Q: The target is a DUF222 domain-containing protein from Nocardioides: MLSSWILEALGAAGTTASPLQVAKVVWSRHEEDLRSAGDLLFTWQIDLRTTAEAMAEAGNLLVEEAGCWALPAGTAVPDLARRAWSAEEIATAVEGYLSLLQAEHAGRPLRRSEVLADITAGTGRTGEQLEAMMCNISEVVREHDIVPLASYRPRSNVPVGVRPAVRAALTGE

The starting design is an 83-residue minibinder: MSEKELQAEIWKEFEKLLEELEKEIGELGIKSKEEFKKFLKEFKESKDFQELVKKYGVNKKIREPFLYSLAEKLKEFIKKKLQ

Computed backbone of the complex, before any changes:
């Protein structure tokens, strides 16, 4: 579990990162898992370093000068992109979506790349994952009789949690 | 704010948006200004308008999307009347 998360964090950071950078990515992506894992909530940063040391001894991690951790050549990075969106990740995407919607419908310039970058910074979700979520939000926005963003066609198979998040944002609850 | 006061506030803002959309509305095939005023009155009194204002009118964070969506609802309302 922690070894997979270290590899994921290094993959996201461009193959090399400090232990602190790795810890920040692990927390941002796996906080809910850590909070649900009993004593691990209290020990995870120590366990993260112990795990990294064991990985380095096994040749599954490189320790570079200045103490940074790096992926060995040819290391397969776990694809954790299939993990379901948390409620906080969905709320972040909805907030960004509505920022774009308000600009589009007001005729103001869209800052689309900036907004998408902010969502990615808060969620770690990019590319097709993020586009699919934006299209799922469009479906729910349309269900509420609000005209959705033109660039994100409504897409069925809406994940659990999206409908309540959009409803709360549209009603102001 | 009462429901009537909210409807009046939204209606004022909506009318300003409709002025900006005059060309699009003119393309719907309305025969006269009197016919348009009739459709507006019917829409203002409609269940759709009143329920949407009740649901979303309080949320100023989405005011622009809300008004834009009301304009789309009005266009569909008028298209049905002209059929």
């Amino acid at each position: 579990m922690l070894s997979s998360w270290i590899l994921e964090a290094l993959g996201a950071a461009g193959t090399t990162a400090s232990p602190l950078q790795v810890a920040k990515v692990v927390w941002s992506r796996h906080e809910e898992d850590l909070r649900s894992a009993g004593d691990l909530l209290f020990t995870w940063q120590i366990d993260l370093r112990t795990t990294a040391e064991a990985m380095a001894e096994a040749g599954n991690l490189l320790v570079e000068e200045a103490g940074c951790w790096a992926l060995p050549a040819g290391t397969a990075v776990p694809d954790l992109a299939r993990r379901a969106w948390s409620a906080e990740e969905i709320a972040t995407a909805v907030e960004g979506y509505l920022s774009l919607l308000q600009a589009e419908h007001a005729g103001r310039p869209l800052r689309r790349s900036e907004v998408l970058a902010d969502i990615t910074a808060g969620t770690g979700r990019t590319g097709e994952q993020l586009e699919a979520m934006m299209c799922n939000i469009s479906e729910v926005v349309r269900e509420h009789d609000i005209v959705p963003l033109a660039s994100y066609r409504p897409r069925s198979n809406v994940p659990v949690g999206v409908r309540p998040a959009v409803r709360a944002a549209l009603t102001g609850e | 704010m009462s429901e009537k006061e909210l409807q009046a506030e939204i209606w004022k803002e909506f009318e300003k948006l409709l002025e900006e959309l005059e060309k699009e509305i003119g393309e719907l095939g309305i025969k006269s200004k009197e016919e348009f005023k009739k459709f507006l009155k019917e829409f203002k009194e409609s269940k759709d308008f009143q329920e949407l204002v009740k649901k979303y009118g309080v949320n100023k964070k989405i005011r622009e999307p809300f008004l834009y969506s009301l304009a789309e609802k009005l266009k569909e309302f008028i298209k049905k009347k002209l059929q």

How does it sit?

A: The binder's third helix sets Tyr56 against target His144, and the following loop brings Asn59 and Ile62 to target Leu170. Its fourth helix runs from target Gln102 and His105 across to Val147 and Asp145. Every residue numbered 98 or higher here belongs to the target. All structures and outcomes are computed, and none is backed by experiment.

Q: Binder Asn59 hydrogen-bonds to the backbone of target Ala169 and Leu170. Would you expect serine in its place to loosen the hold?

A: Yes, the predicted hold loosens greatly, and no reliable pose emerges. Serine is probably too short to make the same bonds.

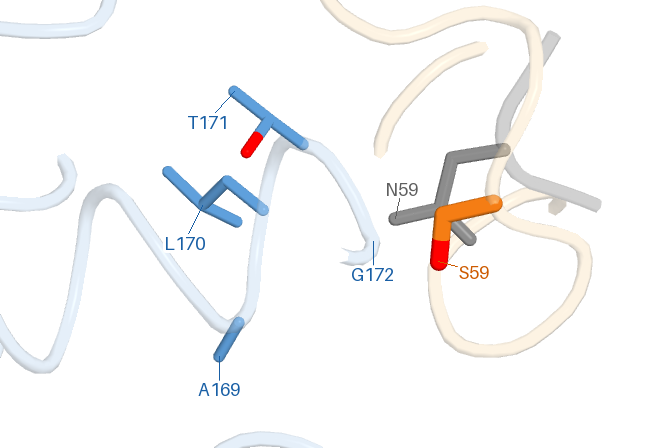
Serine (orange) in place of Asn59 (gray), with target Ala169, Leu170, Thr171 and Gly172 in blue. In every panel, a dashed line is a polar contact in that particular model; a bond that most other predictions lack is treated as absent in the text.

Q: Binder Lys38 has no lasting contact, while Pro65 rests on target Leu101, Gln102 and His105. What are glutamate in place of Lys38 and leucine in place of Pro65 likely to do?

A: They diminish predicted binding. Leucine keeps proline's partners, but binder Ile62, Tyr68 and Ser69 lose packing on target Leu170, Val147 and Ile146, respectively. Its bulk may displace these neighbours, though neither substitution is tested alone.

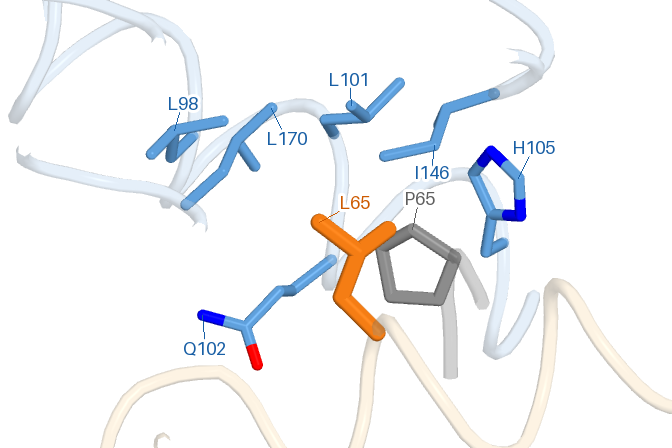
Leucine in place of Pro65, with target Leu101, Gln102 and His105.

Q: Binder Tyr56 hydrogen-bonds to target His144 and lies against Ile146, Leu170 and Thr171; Glu51 has no regular partner. Is a mutant with arginine in place of Tyr56 and lysine in place of Glu51 worse than the baseline, the best design so far?

A: Yes, it is predicted to be far worse, with no dependable placement. Charged, flexible arginine probably suits this partly hydrophobic patch less than a ring does, although the lysine may contribute.

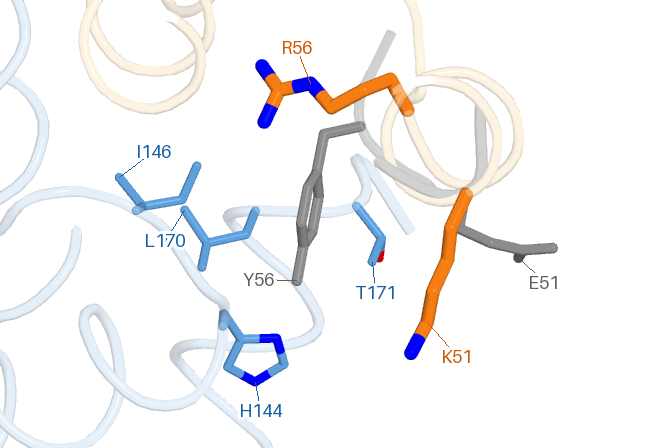
Arginine in place of Tyr56 and lysine in place of Glu51, laid onto the earlier pose, with target His144, Ile146, Leu170 and Thr171.

Q: Binder Glu64 hydrogen-bonds to target Gln102, and Tyr68 leans on His105 and Val147. Do glutamine in place of Glu64 and methionine in place of Tyr68 compromise binding?

A: Yes, modelled binding suffers. Gln64 bonds to target Gln102 through its own backbone, and Met68 keeps His105, but both Met68 and binder Glu72 lose Val147. Removing the ring or the charge could be responsible.

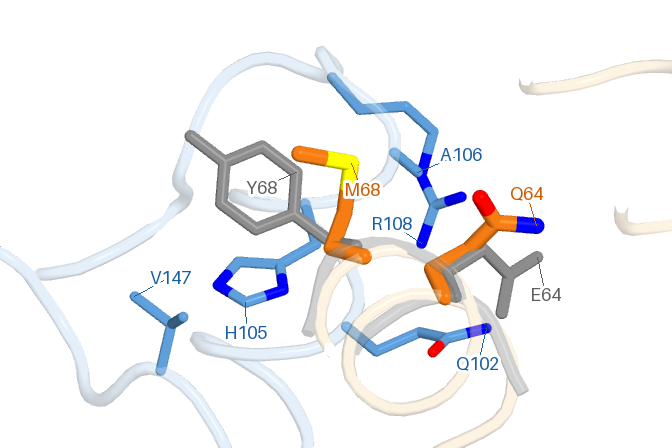
Glutamine in place of Glu64 and methionine in place of Tyr68, with target Gln102, His105 and Val147.

Q: Binder Glu64 and Pro65 both meet target Gln102. Rank proline in place of Glu64, plus leucine in place of Pro65, against the baseline: which binds more strongly?

A: The baseline, by a wide predicted margin. The mutant finds no convincing pose. Shifting the proline may distort the start of the fourth helix, and it also removes a hydrogen-bonding side chain.

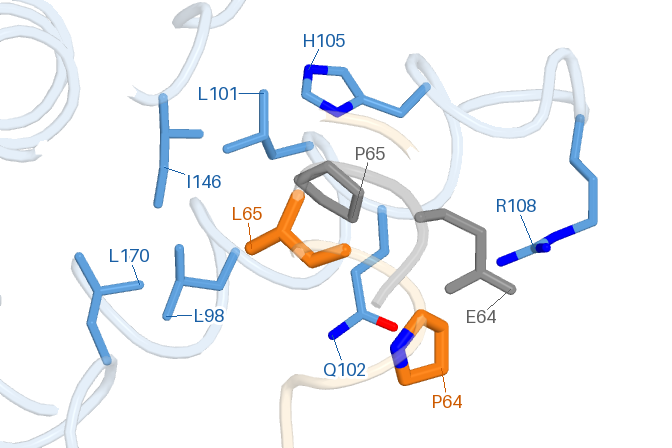
Proline in place of Glu64 and leucine in place of Pro65, with target Leu101, Gln102 and His105.

Q: Binder Tyr56 spans target His144 and Leu170, whereas Lys61 only grazes Gln102. Would you expect glycine in place of each to loosen the hold?

A: Yes, the computed hold is far looser, and the pose is uncertain. Losing the ring is a plausible cause, but the glycines could also make the helix and loop too flexible.

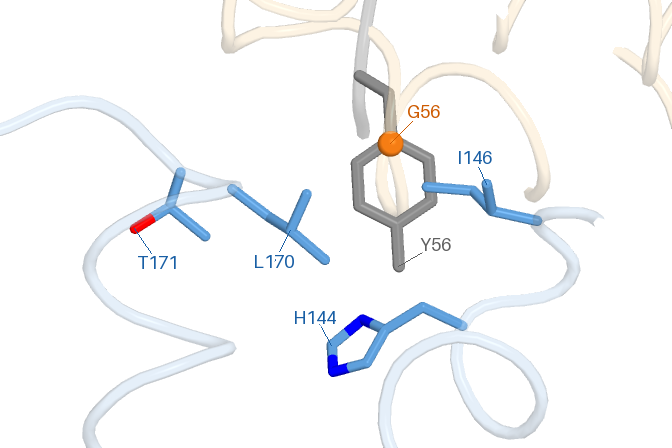
Glycine in place of Tyr56, with target His144, Ile146, Leu170 and Thr171.

Q: Binder Glu64 touches target Ala106 besides bonding to Gln102. What's aspartate in its place likely to do?

A: It is predicted to enhance binding, so this mutant becomes the baseline. Asp64 hydrogen-bonds to target Gln102 through both side chain and backbone, and nestles against Gln102, His105 and Ala106. The shorter side chain seems to allow a closer fit with the same charge.

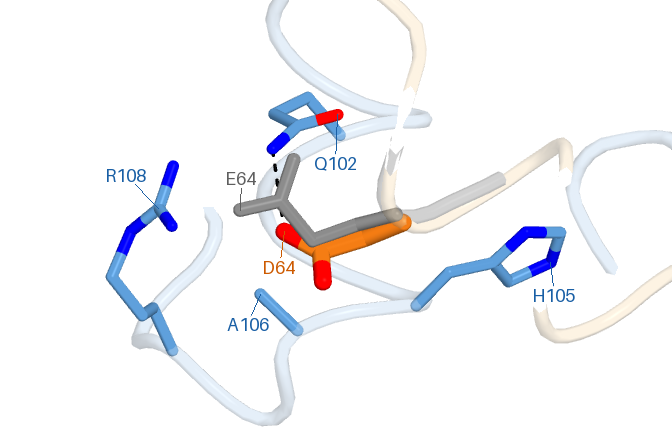
Aspartate in place of Glu64, with target Gln102, His105 and Ala106.

Q: Binder Asn59 still bonds to the target backbone at Ala169 and Leu170. Is a mutant with tyrosine in its place worse at binding?

A: Yes, far worse in the prediction, with no trustworthy pose. Since small serine and bulky tyrosine both fare badly, the site probably needs asparagine's particular reach and amide group.

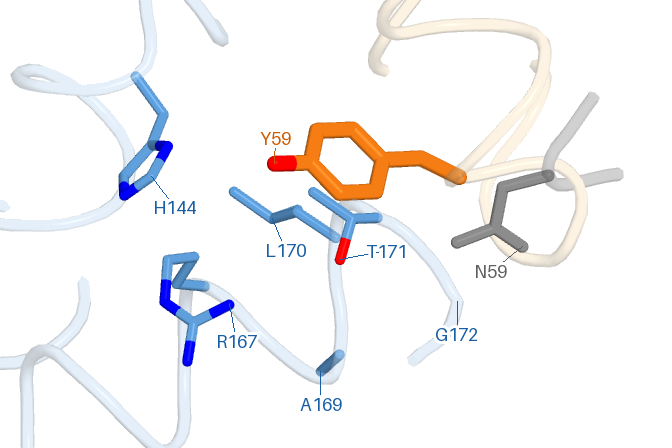
Tyrosine in place of Asn59, laid onto the earlier pose, with target Ala169, Leu170 and Thr171.

Q: Binder Lys61 brushes target Gln102, and Lys73 forms a salt bridge with Asp145. Do leucine in place of Lys61 and glutamine in place of Lys73 compromise binding?

A: Yes, predicted binding falls sharply, leaving no clear placement. Neutral glutamine cannot keep the salt bridge, which may explain it, though an effect at position 61 cannot be excluded.

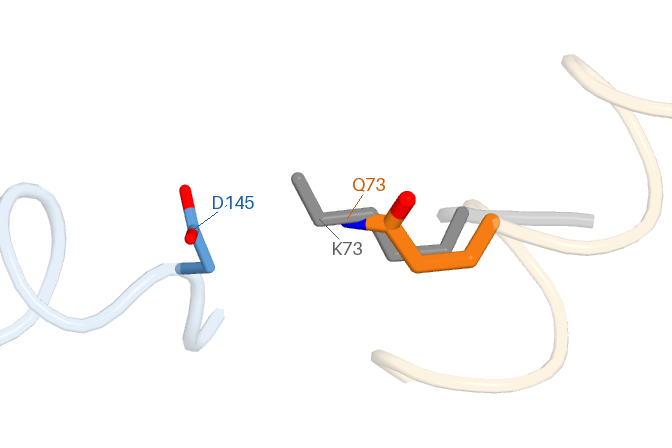
Glutamine in place of Lys73, with target Asp145.

Q: Binder Tyr68 lies against target His105 and Val147. Which binds more strongly, the baseline or a mutant with phenylalanine in its place?

A: Neither; their predicted binding is about equal, and the baseline keeps tyrosine. Phenylalanine meets the same partners, suggesting that the hydroxyl adds little.

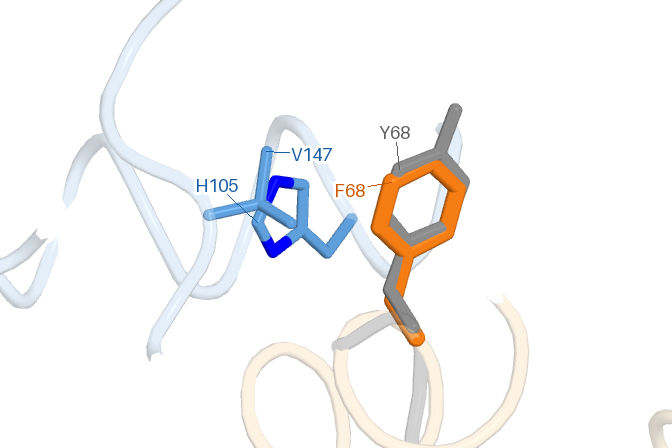
Phenylalanine in place of Tyr68, with target His105 and Val147.

Q: Binder Leu17 has no stable target contact, and Leu52 now only skims Asp145. Would you expect tyrosine in place of Leu17 and arginine in place of Leu52 to loosen the hold?

A: No, the modelled hold tightens, and both substitutions join the baseline. Arg52 forms a salt bridge with target Asp145 and hydrogen-bonds to the backbone of His144 and Asp145, while Tyr17 hardly reaches His105. Some contacts elsewhere go, including binder Tyr56's bond to the His144 backbone. The new charge pairing is a plausible source of the gain, but it is not isolated.

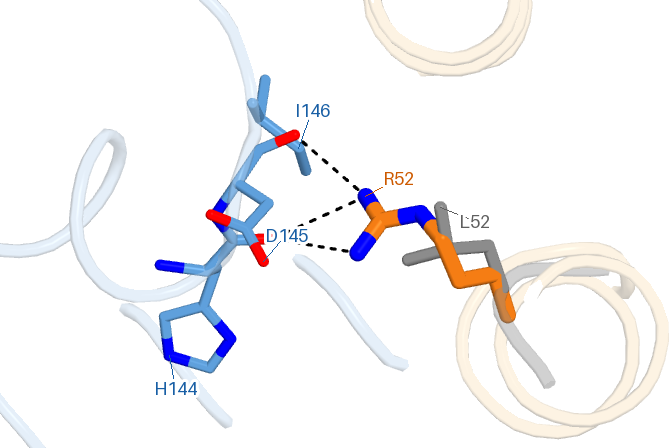
Arginine in place of Leu52, with target His144, Asp145 and Ile146.

Q: With binder Arg52 engaging target His144 and Asp145, and Pro65 on Leu101, Gln102 and His105, what are isoleucine in place of Arg52 and leucine in place of Pro65 likely to do?

A: They are expected to diminish binding greatly. Ile52 holds no target contact, Leu65 keeps proline's partners, and binder Tyr56 slips off target Ile146 and Thr171. Losing arginine's bonds may compound a poor fit at position 65.

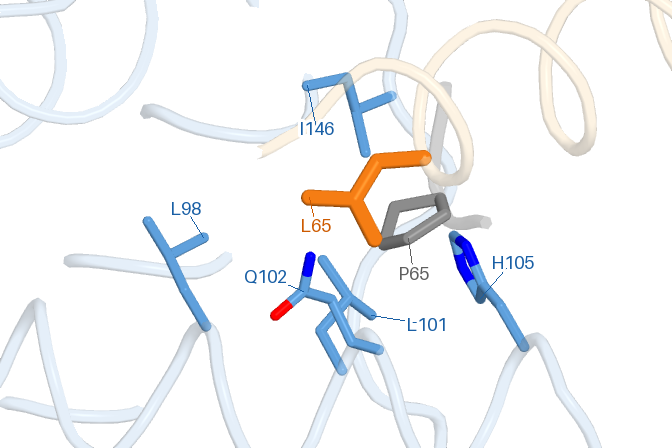
Leucine in place of Pro65, with target Leu101, Gln102 and His105.

Q: Binder Val58 sits in the loop without a consistent target partner. Is a mutant with lysine in its place worse than the baseline?

A: No, they are predicted to be comparable, and valine stays. Lys58 also lacks a partner, which probably explains the tolerance, even though binder Asn59 loses touch with target Gly172.

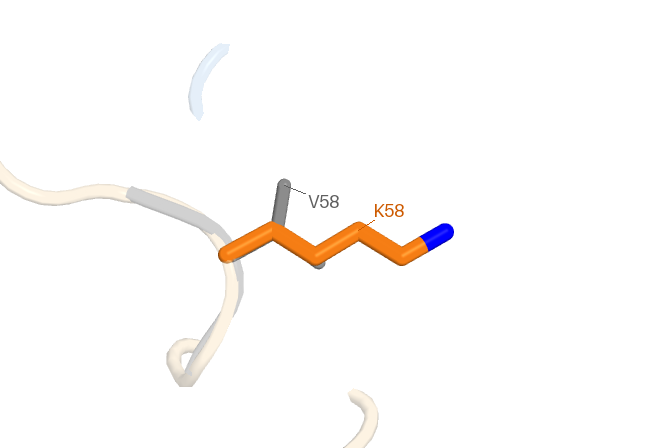
Lysine in place of Val58, with no target residue near enough to draw.

Q: Binder Tyr68 contacts target His105 and Val147, and Glu72 just brushes Val147. Do histidine in place of Tyr68 and isoleucine in place of Glu72 compromise binding?

A: No, they are a predicted improvement, and both carry forward. His68 gives up target Val147 but adds a hydrogen bond to His105, while Ile72 only grazes Val147. Elsewhere, binder Ile62 regains Leu170 and Arg63's backbone bonds to Gln102, though Arg52 and Ser69 lose some bonding to the target backbone. A compact polar ring may suit His105, but the credit belongs to the pair.

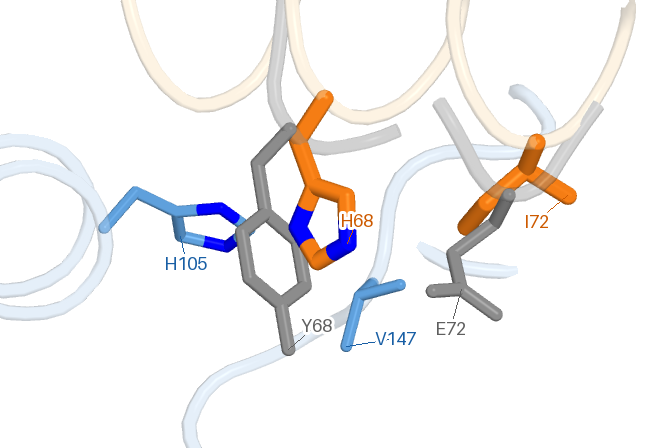
Histidine in place of Tyr68 and isoleucine in place of Glu72, with target His105 and Val147.

Q: Binder Ile62 rests on target Leu98 and Leu170, and Asp64 bonds to Gln102. How does methionine in place of Ile62, with glutamine in place of Asp64, rank against the baseline?

A: The baseline is predicted to bind more strongly. Met62 additionally reaches target Leu101 and Gln102, but Gln64 touches only His105, and the hydrogen bonds from binder positions 63 and 64 to Gln102 disappear. The extra packing apparently cannot make up for them.

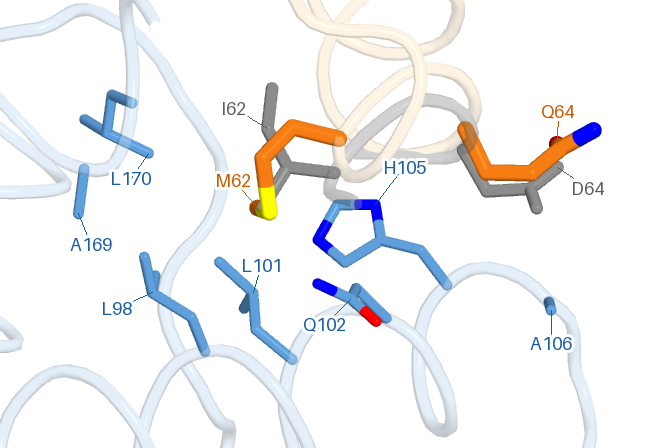
Methionine in place of Ile62 and glutamine in place of Asp64, with target Leu98, Gln102, His105 and Leu170.

Q: Which design comes out best overall?

A: The one carrying Tyr17, Arg52, Asp64, His68 and Ile72. Its interface is modelled with confidence, and it is predicted to bind far better than the start: MSEKELQAEIWKEFEKYLEELEKEIGELGIKSKEEFKKFLKEFKESKDFQERVKKYGVNKKIRDPFLHSLAIKLKEFIKKKLQ

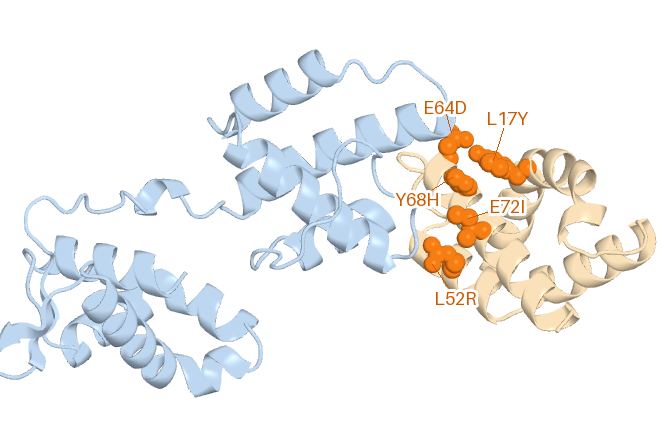
The whole final complex, with the target pale blue, the binder pale orange and side chains that differ from the start as orange spheres.

Q: What does this target want from a binder?

A: The predictions favor well-fitted polar contacts around a hydrophobic patch. Single substitutions support asparagine at binder position 59, for the target backbone at Ala169 and Leu170, and a short acid at 64, for Gln102. Paired substitutions suggest positive charges at 52 and 73 for target Asp145, tyrosine at 56 for His144 and Leu170, and compact proline at 65. Position 62 supplies hydrophobic packing, and 68 seems to suit a ring, especially one able to hydrogen-bond to target His105.

The predictions argue against resizing binder Asn59 and, less directly, against removing the ring at 56, placing glutamine at 64 or leucine at 65, and neutralizing the charges that face target Asp145.